# Antibody Fv variants against a Bacillus tetraphosphatase

The target is bis(5'-nucleosyl)-tetraphosphatase (symmetrical) from Bacillus.

Target sequence: MLYKEIYSFSPTGKIENDIKDFLLKYNQKPTYKHSIRVANEARKIAKMFYEDEEKAAIAGYLHDISAIFPNEVRIVVAEEFGIEILEEERKFPMIIHQKLSRVIAKEIFKVHDEETLNAICCHTTLRKHATKMDLVLFVADKIEWDQNGTPPYLVEVKKGLEKSLEHAAFAYISYLWDRKDTLKVLHPWLEDAYWQLKEIVE

Starting Fv, numbered sequentially along each chain: VH: QVQLVQSGAEVKKPGASVKVSCKASGYTFTGYVLHWVRQAPGQGLEWMGYIHPMFDYTKYNEKFKGKATMTSDTSASTAYMELSSLRSDDTAVYYCARLQPTSEDDTAYWGQGTTVTVSS VL: DIVMTQSPSTLSASVGDRVTITCKASQSISDFLAWYQQKPGKAPKLLISDASKLVSGVPSRFSGSGSGTEFTLTISSLQPDDFATYFCQQDYSDTVTFGQGTKLEIK

Here is the predicted structure of the unmutated complex.
């Protein structure tokens, strides 16, 4: 494995310190701060909807942990991990970070809970038949986005949270769907999620 | 026990190049970025860039693009910084550094510095 | 680029004095601010990380505070060993910048 040295990292079990050490060794300080904000928001949303707060926080802490890989190597790393790579992901490799983060969470951070791992694996695109944990992490990530300023969809997502996790997720996906002609790719998991959430919400 | 040991002082003429080495020990070399920082006589610290040894990825301060080249040899746990087309205002002490503290190691580590003197 | 501006550039003080050094960032850097001490002919030594976290082995008379754009290094009772140059450093972005330095001299 070309990048096997990441396996020399030994987590202590204090997850905030562990992700700080892991991310900051590779100069990923903005991603570390983003991960903390998403974990805190995911815990809050999980409490609001009677989901497991600690699982949600762990998912938030680890959802972008693959940021240590430059975009230029993500496809090669994914092939070495044996990850199924979609044509849309080959065209726009940034998206595969969700699948890479699942592998790091499982193999390096020793997360074995499938609910948590699955939420990480679709946190950017969502998926159809999304679990409540998938929705918690997805919505938390879009609220505590990794860009400067206020997300343009924030008011609608927060209004959606007053109704359900599904309304909140759909508020974001609808925003993207209305602008889909400007996307570099339309990921099939995102498209599936859009149609399923539309049936649920409308 | 983390150590960064740099190559010795260099005296060069204008137009020449110089390559400074930084040998790391006491930690997993590919597990951290290594920064290069220079300090001209009587001046402050100037960040030049960093290298990701695992990916052989570099980020340069724009001022040093085309002037500095950062590389590494992971089998030797050694980083290199090469300056080309030397001028007298490149006279400085050049440091390699592991700047980021961790939860287990709360400090930064700097090499001893390499004095590069450029004079005709 | 995030510009770090220190004040004062030079500070004269006596043993026992309380001194403060200020560092201002051109944009918010949260708490991603470090303070270094450097003596002539030596590499910089990290004193404080994350704006306020004192490094192990650094005397407790050193403290740091601030967040966002304004940060302060304080030495509560100056000792002879503290006469040096002090630098702030940001690493909020994937680039690093240092303040221009503050030389602390014996009065």
């Amino acid at each position: 494995m070309l990048y096997k040295e990441i396996y020399s990292f030994s987590p202590t079990g204090k997850i905030e310190n562990d992700i700080k050490d892991f991310l900051l060794k590779y100069n990923q300080k903005p991603t570390y701060k983003h991960s903390i904000r998403v974990a805190n928001e995911a815990r809050k949303i999980a409490k609001m909807f009677y989901e497991d707060e600690e699982k949600a926080a762990i998912a938030g802490y680890l959802h972008d942990i693959s940021a240590i890989f430059p975009n230029e190597v993500r496809i090669v790393v994914a092939e070495e991990f044996g990850i199924e790579i979609l044509e849309e992901e080959r065209k726009f490799p940034m998206i595969i970070h969700q699948k890479l983060s699942r592998v790091i969470a499982k193999e390096i951070f020793k997360v074995h809970d499938e609910e948590t791992l699955n939420a990480i694996c679709c946190h950017t695109t969502l998926r159809k038949h999304a679990t409540k944990m998938d929705l918690v992490l997805f919505v938390a990530d879009k609220i505590e986005w990794d860009q400067n300023g206020t997300p343009p969809y924030l008011v609608e997502v927060k209004k959606g949270l007053e109704k359900s996790l599904e309304h909140a997720a759909f508020a974001y996906i609808s925003y993207l769907w209305d602008r889909k002609d400007t996307l570099k790719v339309l990921h099939p998991w995102l498209e599936d999620a859009y149609w399923q959430l539309k049936e649920i919400v409308e | 026990q983390v150590q960064l040991v740099q190559s010795g002082a260099e005296v060069k003429k204008p137009g020449a190049s110089v390559k400074v080495s930084c040998k790391a020990s006491g930690y997993t070399f590919t597990g951290y970025v290594l920064h290069w920082v220079r300090q001209a006589p009587g001046q402050g610290l100037e960040w030049m860039g960093y290298i990701h040894p695992m990916f052989d990825y570099t980020k340069y301060n724009e001022k040093f693009k085309g002037k500095a080249t950062m590389t590494s040899d992971t089998s030797a746990s050694t980083a290199y910084m090469e300056l080309s087309s030397l001028r007298s205002d490149d006279t400085a002490v050049y440091y390699c550094a592991r700047l980021q503290p961790t939860s287990e190691d709360d400090t930064a580590y700097w090499g001893q510095g390499t004095t590069v003197t450029v004079s005709s | 680029d995030i510009v770090m501006t220190q004040s004062p550039s030079t500070l004269s003080a006596s043993v026992g004095d309380r001194v403060t050094i200020t560092c201002k960032a051109s944009q918010s850097i949260s708490d991603f601010l470090a303070w270094y001490q450097q003596k002539p002919g030596k590499a910089p030594k990290l004193l404080i990380s994350d704006a306020s976290k004192l490094v192990s082995g650094v005397p407790s008379r050193f403290s740091g505070s601030g967040s966002g754009t304004e940060f302060t290094l304080t030495i509560s009772s100056l000792q002879p060993d503290d006469f040096a140059t002090y630098f702030c450093q940001q690493d909020y972005s994937d680039t690093v910048t240092f303040g221009q330095g503050t030389k602390l001299e014996i009065k």

All structures and mutation effects here are inferred from computational predictions of the interface, not measured.

## Heavy-chain T30->E

Heavy-chain T30, in CDR-H1, rests against target E5. With glutamate here, predicted affinity is higher than for the starting design, and this variant becomes the reference, the design that mutations are added to and compared with.

E30 still touches E5, and heavy-chain Q100 gains a hydrogen bond to target N27. Bringing like charges together is normally unfavorable, so the local contacts do not explain the gain.

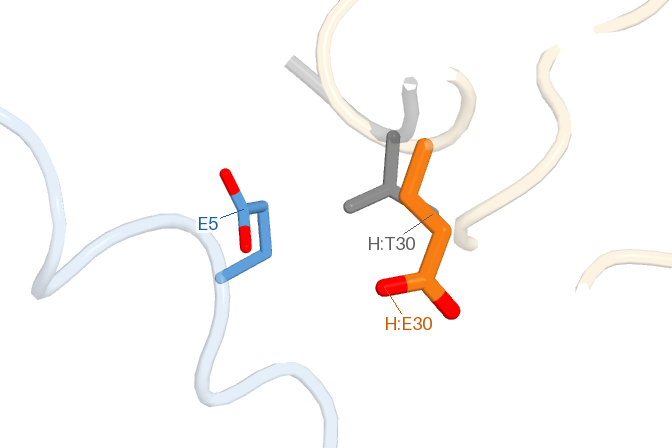
Heavy-chain T30->E beside target E5, with the old side chain gray, the new one orange and the target blue. These views use one predicted model apiece and draw its polar contacts as dashes; the text goes by what most predictions agree on, which may be fewer bonds.

## Heavy-chain V33->E / light-chain K53->D

Heavy-chain V33, in CDR-H1, forms a backbone-to-backbone hydrogen bond with target K25 and lies against target Y26 and N27. Light-chain K53, in CDR-L2, sits near the similarly charged target K20. Together the mutations are expected to hurt badly, and neither is kept.

The variant cannot be placed reliably on the target. Burying a charge at heavy-chain position 33 may cost more than an acid near K20 could repay, but the two effects are not separated.

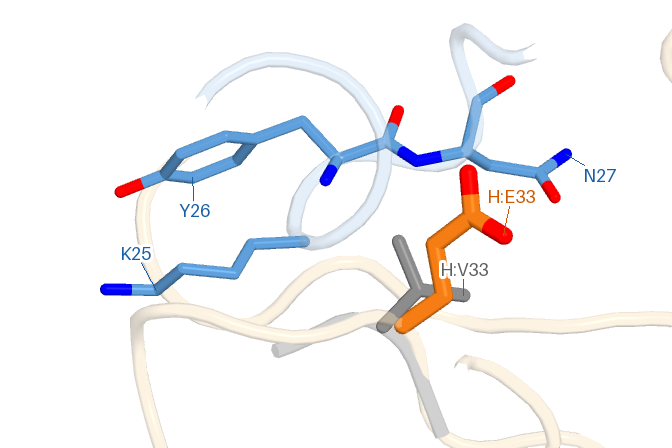
Heavy-chain V33->E, laid onto the earlier design's pose, with target K25, Y26 and N27.

## Heavy-chain G31->Y / F55->W

Heavy-chain G31, in CDR-H1, only grazes target E5, K25 and Y26. Heavy-chain F55, in CDR-H2, covers a largely hydrophobic patch of target Y3, Y26, I68, F69, P70 and V73. Predicted affinity is far lower, so the reference stands.

No dependable binding geometry emerges. Both mutations add bulk, which suggests crowding at one or both sites.

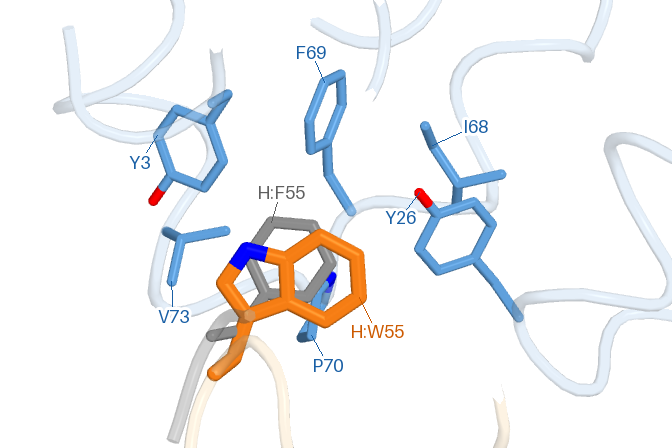
Heavy-chain F55->W among target Y3, Y26, I68, F69, P70 and V73.

## Heavy-chain F55->V

The same heavy-chain phenylalanine on the hydrophobic patch now becomes a small, branched valine. This is expected to help greatly, and V55 joins E30 in the reference.

Valine touches just target Y3, F69 and V73. Nearby, heavy-chain E30 and G31 gain backbone hydrogen bonds to target Y26, heavy-chain Y50 meets target N27, and the charge of E30 no longer lies close to that of target E5. The smaller side chain probably lets the neighboring loops settle into a better fit, even though it touches less itself.

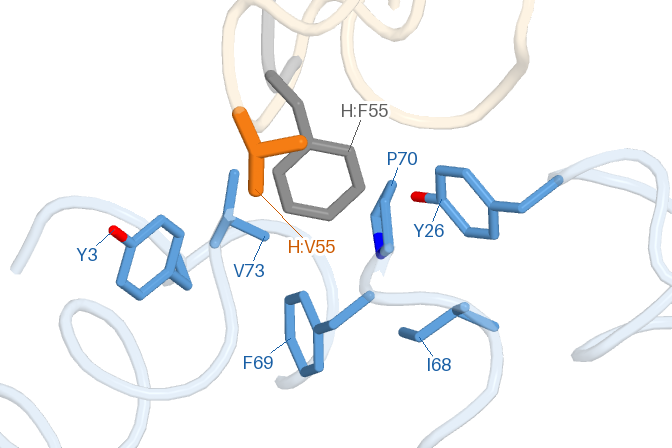
Heavy-chain F55->V among target Y3, Y26, I68, F69, P70 and V73.

## Heavy-chain T102->K

In CDR-H3, heavy-chain T102 leans on K25 in a target helix. Lysine lowers predicted affinity, so threonine stays.

K102 leaves K25 and only brushes target D21, while heavy-chain S103 loses its hydrogen bonds to D21. A long, positive side chain near K25 may displace this part of the loop.

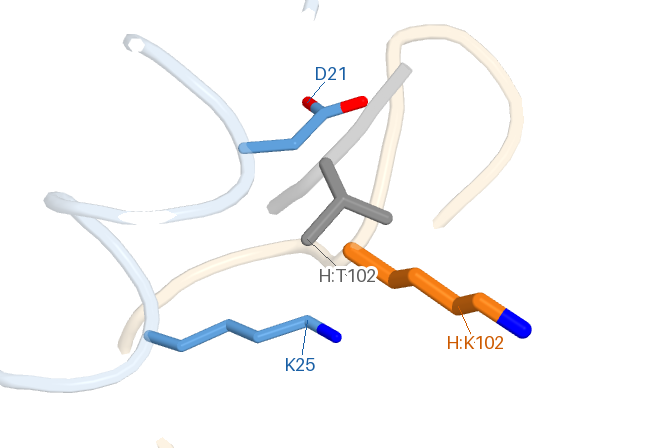
Heavy-chain T102->K near target D21 and K25.

## Heavy-chain T102->D

Heavy-chain T102, against target K25, now takes a negative charge. Predicted affinity is again lower, and the reference is unchanged.

D102 makes only glancing contact with target D21 and K25, without a salt bridge. Since either charge loses the packing against K25, the site seems to suit a compact, neutral residue.

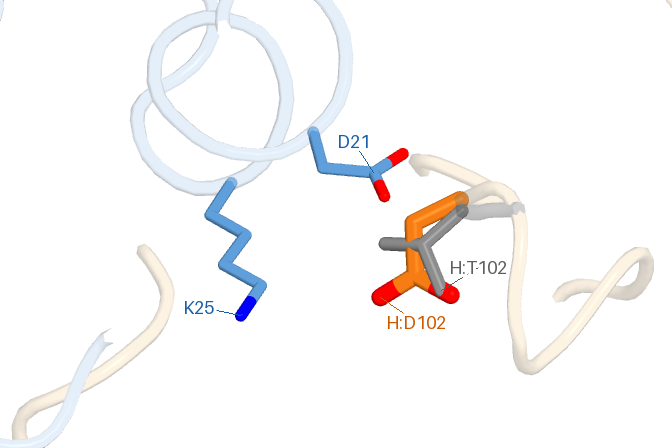
Heavy-chain T102->D near target D21 and K25.

## Light-chain S93->F

Light-chain S93, in CDR-L3, lightly touches target N27 and P30. Phenylalanine leaves predicted affinity about the same and is not adopted.

F93 merely skims N27. Light-chain Y92 gains contact with target K29 and P30, and heavy-chain Q100 hydrogen-bonds to K29, but light-chain D50 loses its salt bridge to that lysine. These shifts may cancel out.

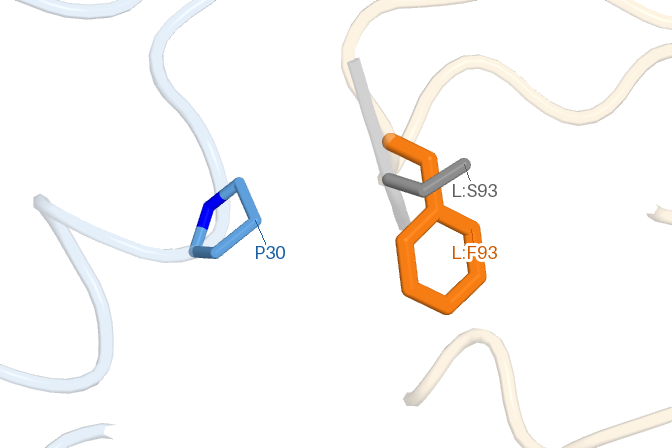
Light-chain S93->F beside target P30.

## Heavy-chain G31->M / M54->W

Heavy-chain G31 makes a backbone hydrogen bond to target Y26, and heavy-chain M54, in CDR-H2, nestles among target Y3, I6, Y26 and F69. The pair is expected to hurt severely and is set aside.

The modelled complex is too uncertain to give contacts. There may be no room for a side chain at position 31, or for a rigid ring in place of flexible methionine.

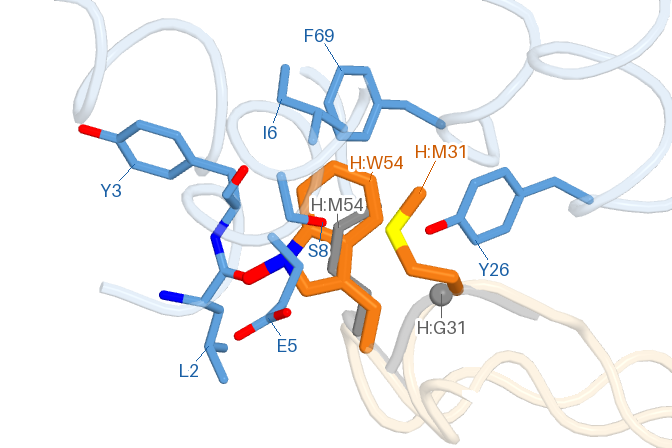
Heavy-chain G31->M / M54->W with target L2, Y3, E5, I6, S8, Y26 and F69.

## Heavy-chain H52->M / Q100->D

Heavy-chain H52, in CDR-H2, touches target Y26 and P70 and hydrogen-bonds to the backbone of target I68. Heavy-chain Q100, in CDR-H3, rests on target L24 and hydrogen-bonds to target N27. The variant has lower predicted affinity, and the reference holds.

M52 preserves the packing but loses the hydrogen bond, and the shorter D100 hardly reaches L24 or N27. The bond from heavy-chain G31 to target Y26 also disappears. Either mutation could be responsible.

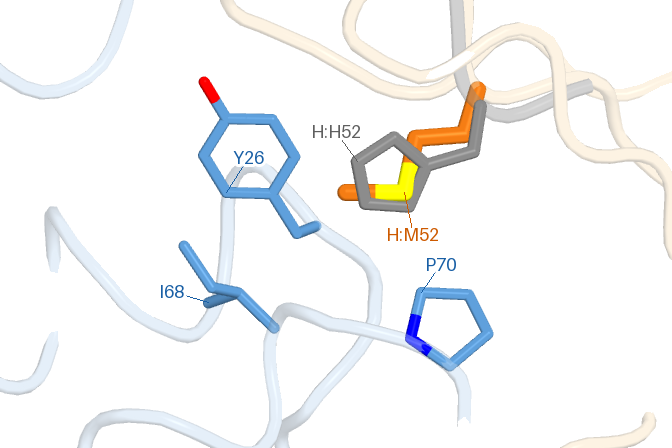
Heavy-chain H52->M with target Y26, I68 and P70.

## Heavy-chain Q100->R

Here heavy-chain Q100, which spans target L24 and N27, changes alone. Predicted affinity is much lower with arginine, so glutamine remains.

R100 still hydrogen-bonds to N27 but gives up L24, and light-chain D91 no longer packs against target K29. A long cation may fit poorly on this lysine-rich surface.

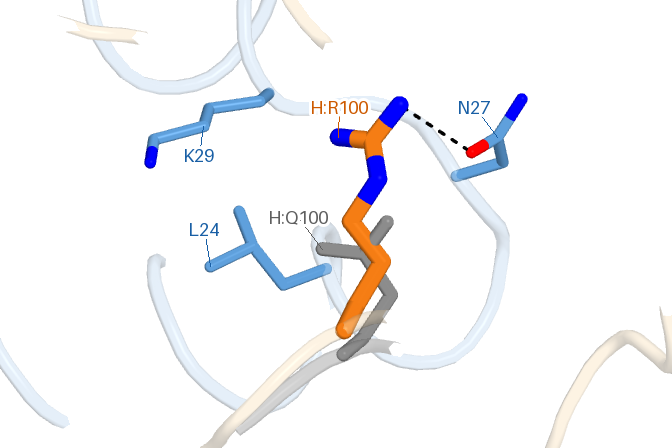
Heavy-chain Q100->R with target L24, N27 and K29.

## Light-chain F32->D / V96->F

Light-chain F32, in CDR-L1, lies against target K29 and K33, while light-chain V96, in CDR-L3, has no consistent target contact. The combination is expected to help, and both mutations enter the reference.

D32 stays against K29 and forms salt bridges with both lysines, which sit a helical turn apart. F96 only grazes target N27, and light-chain D94 loses a hydrogen bond to that residue. Charge pairing is a plausible source of the gain, although neither mutation is tested alone.

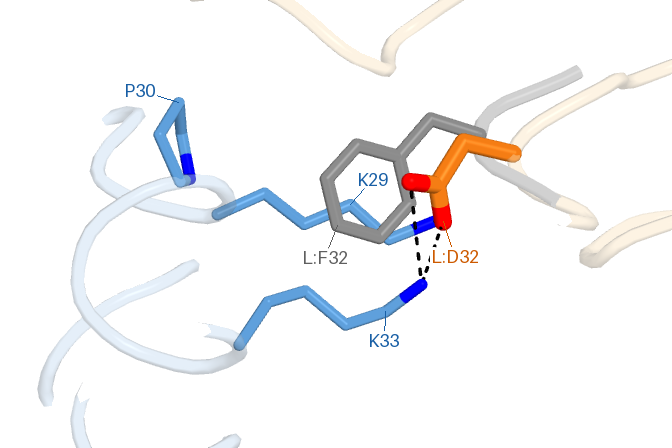
Light-chain F32->D with target K29, P30 and K33.

## Heavy-chain E30->T

Heavy-chain E30 touches target E5 and makes a backbone hydrogen bond to target Y26. Restoring the starting threonine makes little difference to predicted affinity, so E30 is retained.

T30 keeps both interactions and adds a hydrogen bond to E5, while heavy-chain Q100 loses its bond to target N27. Glutamate's earlier advantage apparently depends on the surrounding sequence.

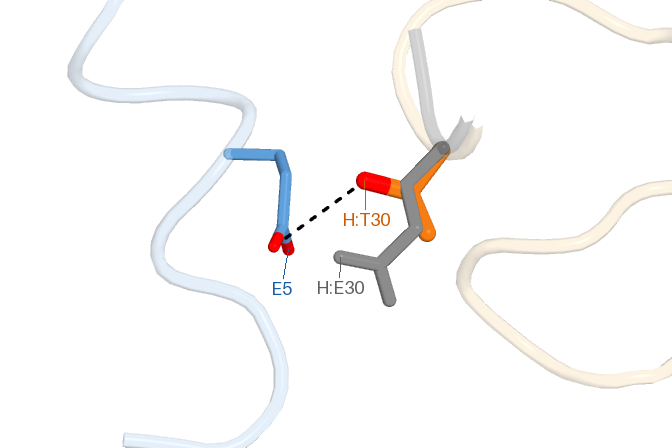
Heavy-chain E30->T beside target E5.

## Heavy-chain Y57->R / Q100->L

Heavy-chain Y57, in CDR-H2, lies over target P70 and E72, and heavy-chain Q100 contacts target L24 and N27. Predicted affinity is essentially unchanged, and the pair is not carried forward.

R57 touches target P70 and V73, while L100 fits against L24 and N27 without a hydrogen bond. Unlike aspartate and arginine at position 100, leucine preserves the L24 packing. That contact may matter more than the hydrogen bond, though R57 could be masking a cost.

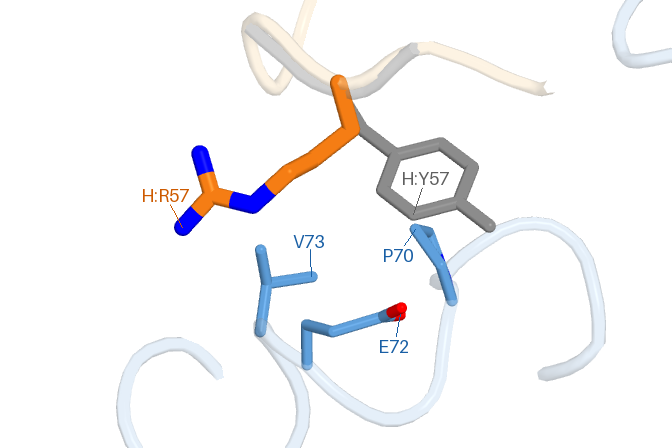
Heavy-chain Y57->R with target P70, E72 and V73.

## Heavy-chain M54->I / light-chain D91->W

Heavy-chain M54 reaches target Y3, I6, Y26 and F69, and light-chain D91, in CDR-L3, forms a salt bridge with target K29. Predicted affinity drops sharply, leaving the reference in place.

I54 touches target L2, Y3 and Y26 but loses I6 and F69. W91 still lies against K29 but cannot pair with its charge. Both losses may contribute.

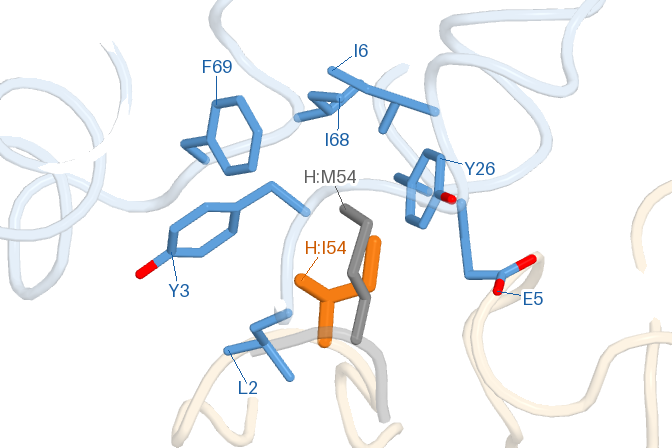
Heavy-chain M54->I with target L2, Y3, E5, I6, Y26, I68 and F69.

## Heavy-chain M54->V / light-chain D50->G

Heavy-chain M54, on the hydrophobic patch, now changes alongside light-chain D50, a CDR-L2 residue salt-bridged to target K20 and K29. These mutations are expected to hurt greatly, and neither is kept.

V54 retains only target Y3, and G50 makes no lasting contact. A shorter hydrophobic side chain and a missing acid again come together, so their shares of the loss are unknown.

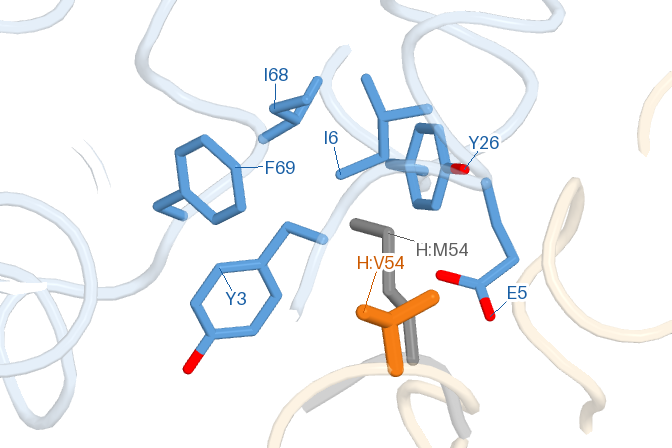
Heavy-chain M54->V with target Y3, E5, I6, Y26, I68 and F69.

## Heavy-chain T30->E / F55->V with light-chain F32->D / V96->F

The best design overall carries these four mutations. Its predicted affinity is far higher than that of the start, and its interface is modelled with confidence.

Final Fv: VH: QVQLVQSGAEVKKPGASVKVSCKASGYTFEGYVLHWVRQAPGQGLEWMGYIHPMVDYTKYNEKFKGKATMTSDTSASTAYMELSSLRSDDTAVYYCARLQPTSEDDTAYWGQGTTVTVSS VL: DIVMTQSPSTLSASVGDRVTITCKASQSISDDLAWYQQKPGKAPKLLISDASKLVSGVPSRFSGSGSGTEFTLTISSLQPDDFATYFCQQDYSDTFTFGQGTKLEIK

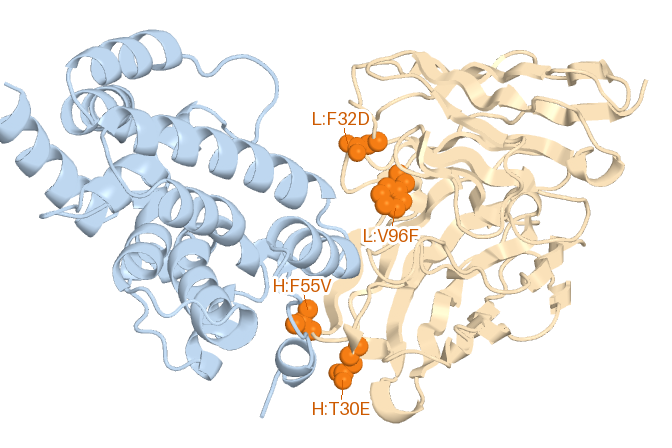
The whole final complex, with the target pale blue, the binder pale orange and the side chains that differ from the start as orange spheres.

## What this target wants from a binder

On the hydrophobic patch around target Y3, I6, Y26 and F69, the predictions favor a CDR-H2 of moderate bulk: hydrogen-bonding heavy-chain H52, flexible M54 and a small hydrophobic residue at 55, where valine gives the clearest single gain. Beside it, heavy-chain positions 30, 31 and 33 make backbone hydrogen bonds with target K25 or Y26. Position 30 accepts glutamate or threonine in the final design.

In CDR-H3, the predictions favor neutral side chains: one at heavy-chain 100 that reaches target L24, a compact threonine at 102, and S103 bonded to target D21. Facing target K20, K29 and K33, they favor an acidic surface of light-chain D31, D32, D50 and D91.

They argue against charge at heavy-chain 100 or 102. On the weaker evidence of paired mutations, they also discourage bulk at heavy-chain 31, charge at heavy-chain 33, tryptophan at heavy-chain 55, replacing heavy-chain M54, and removing the acids at light-chain 50 and 91.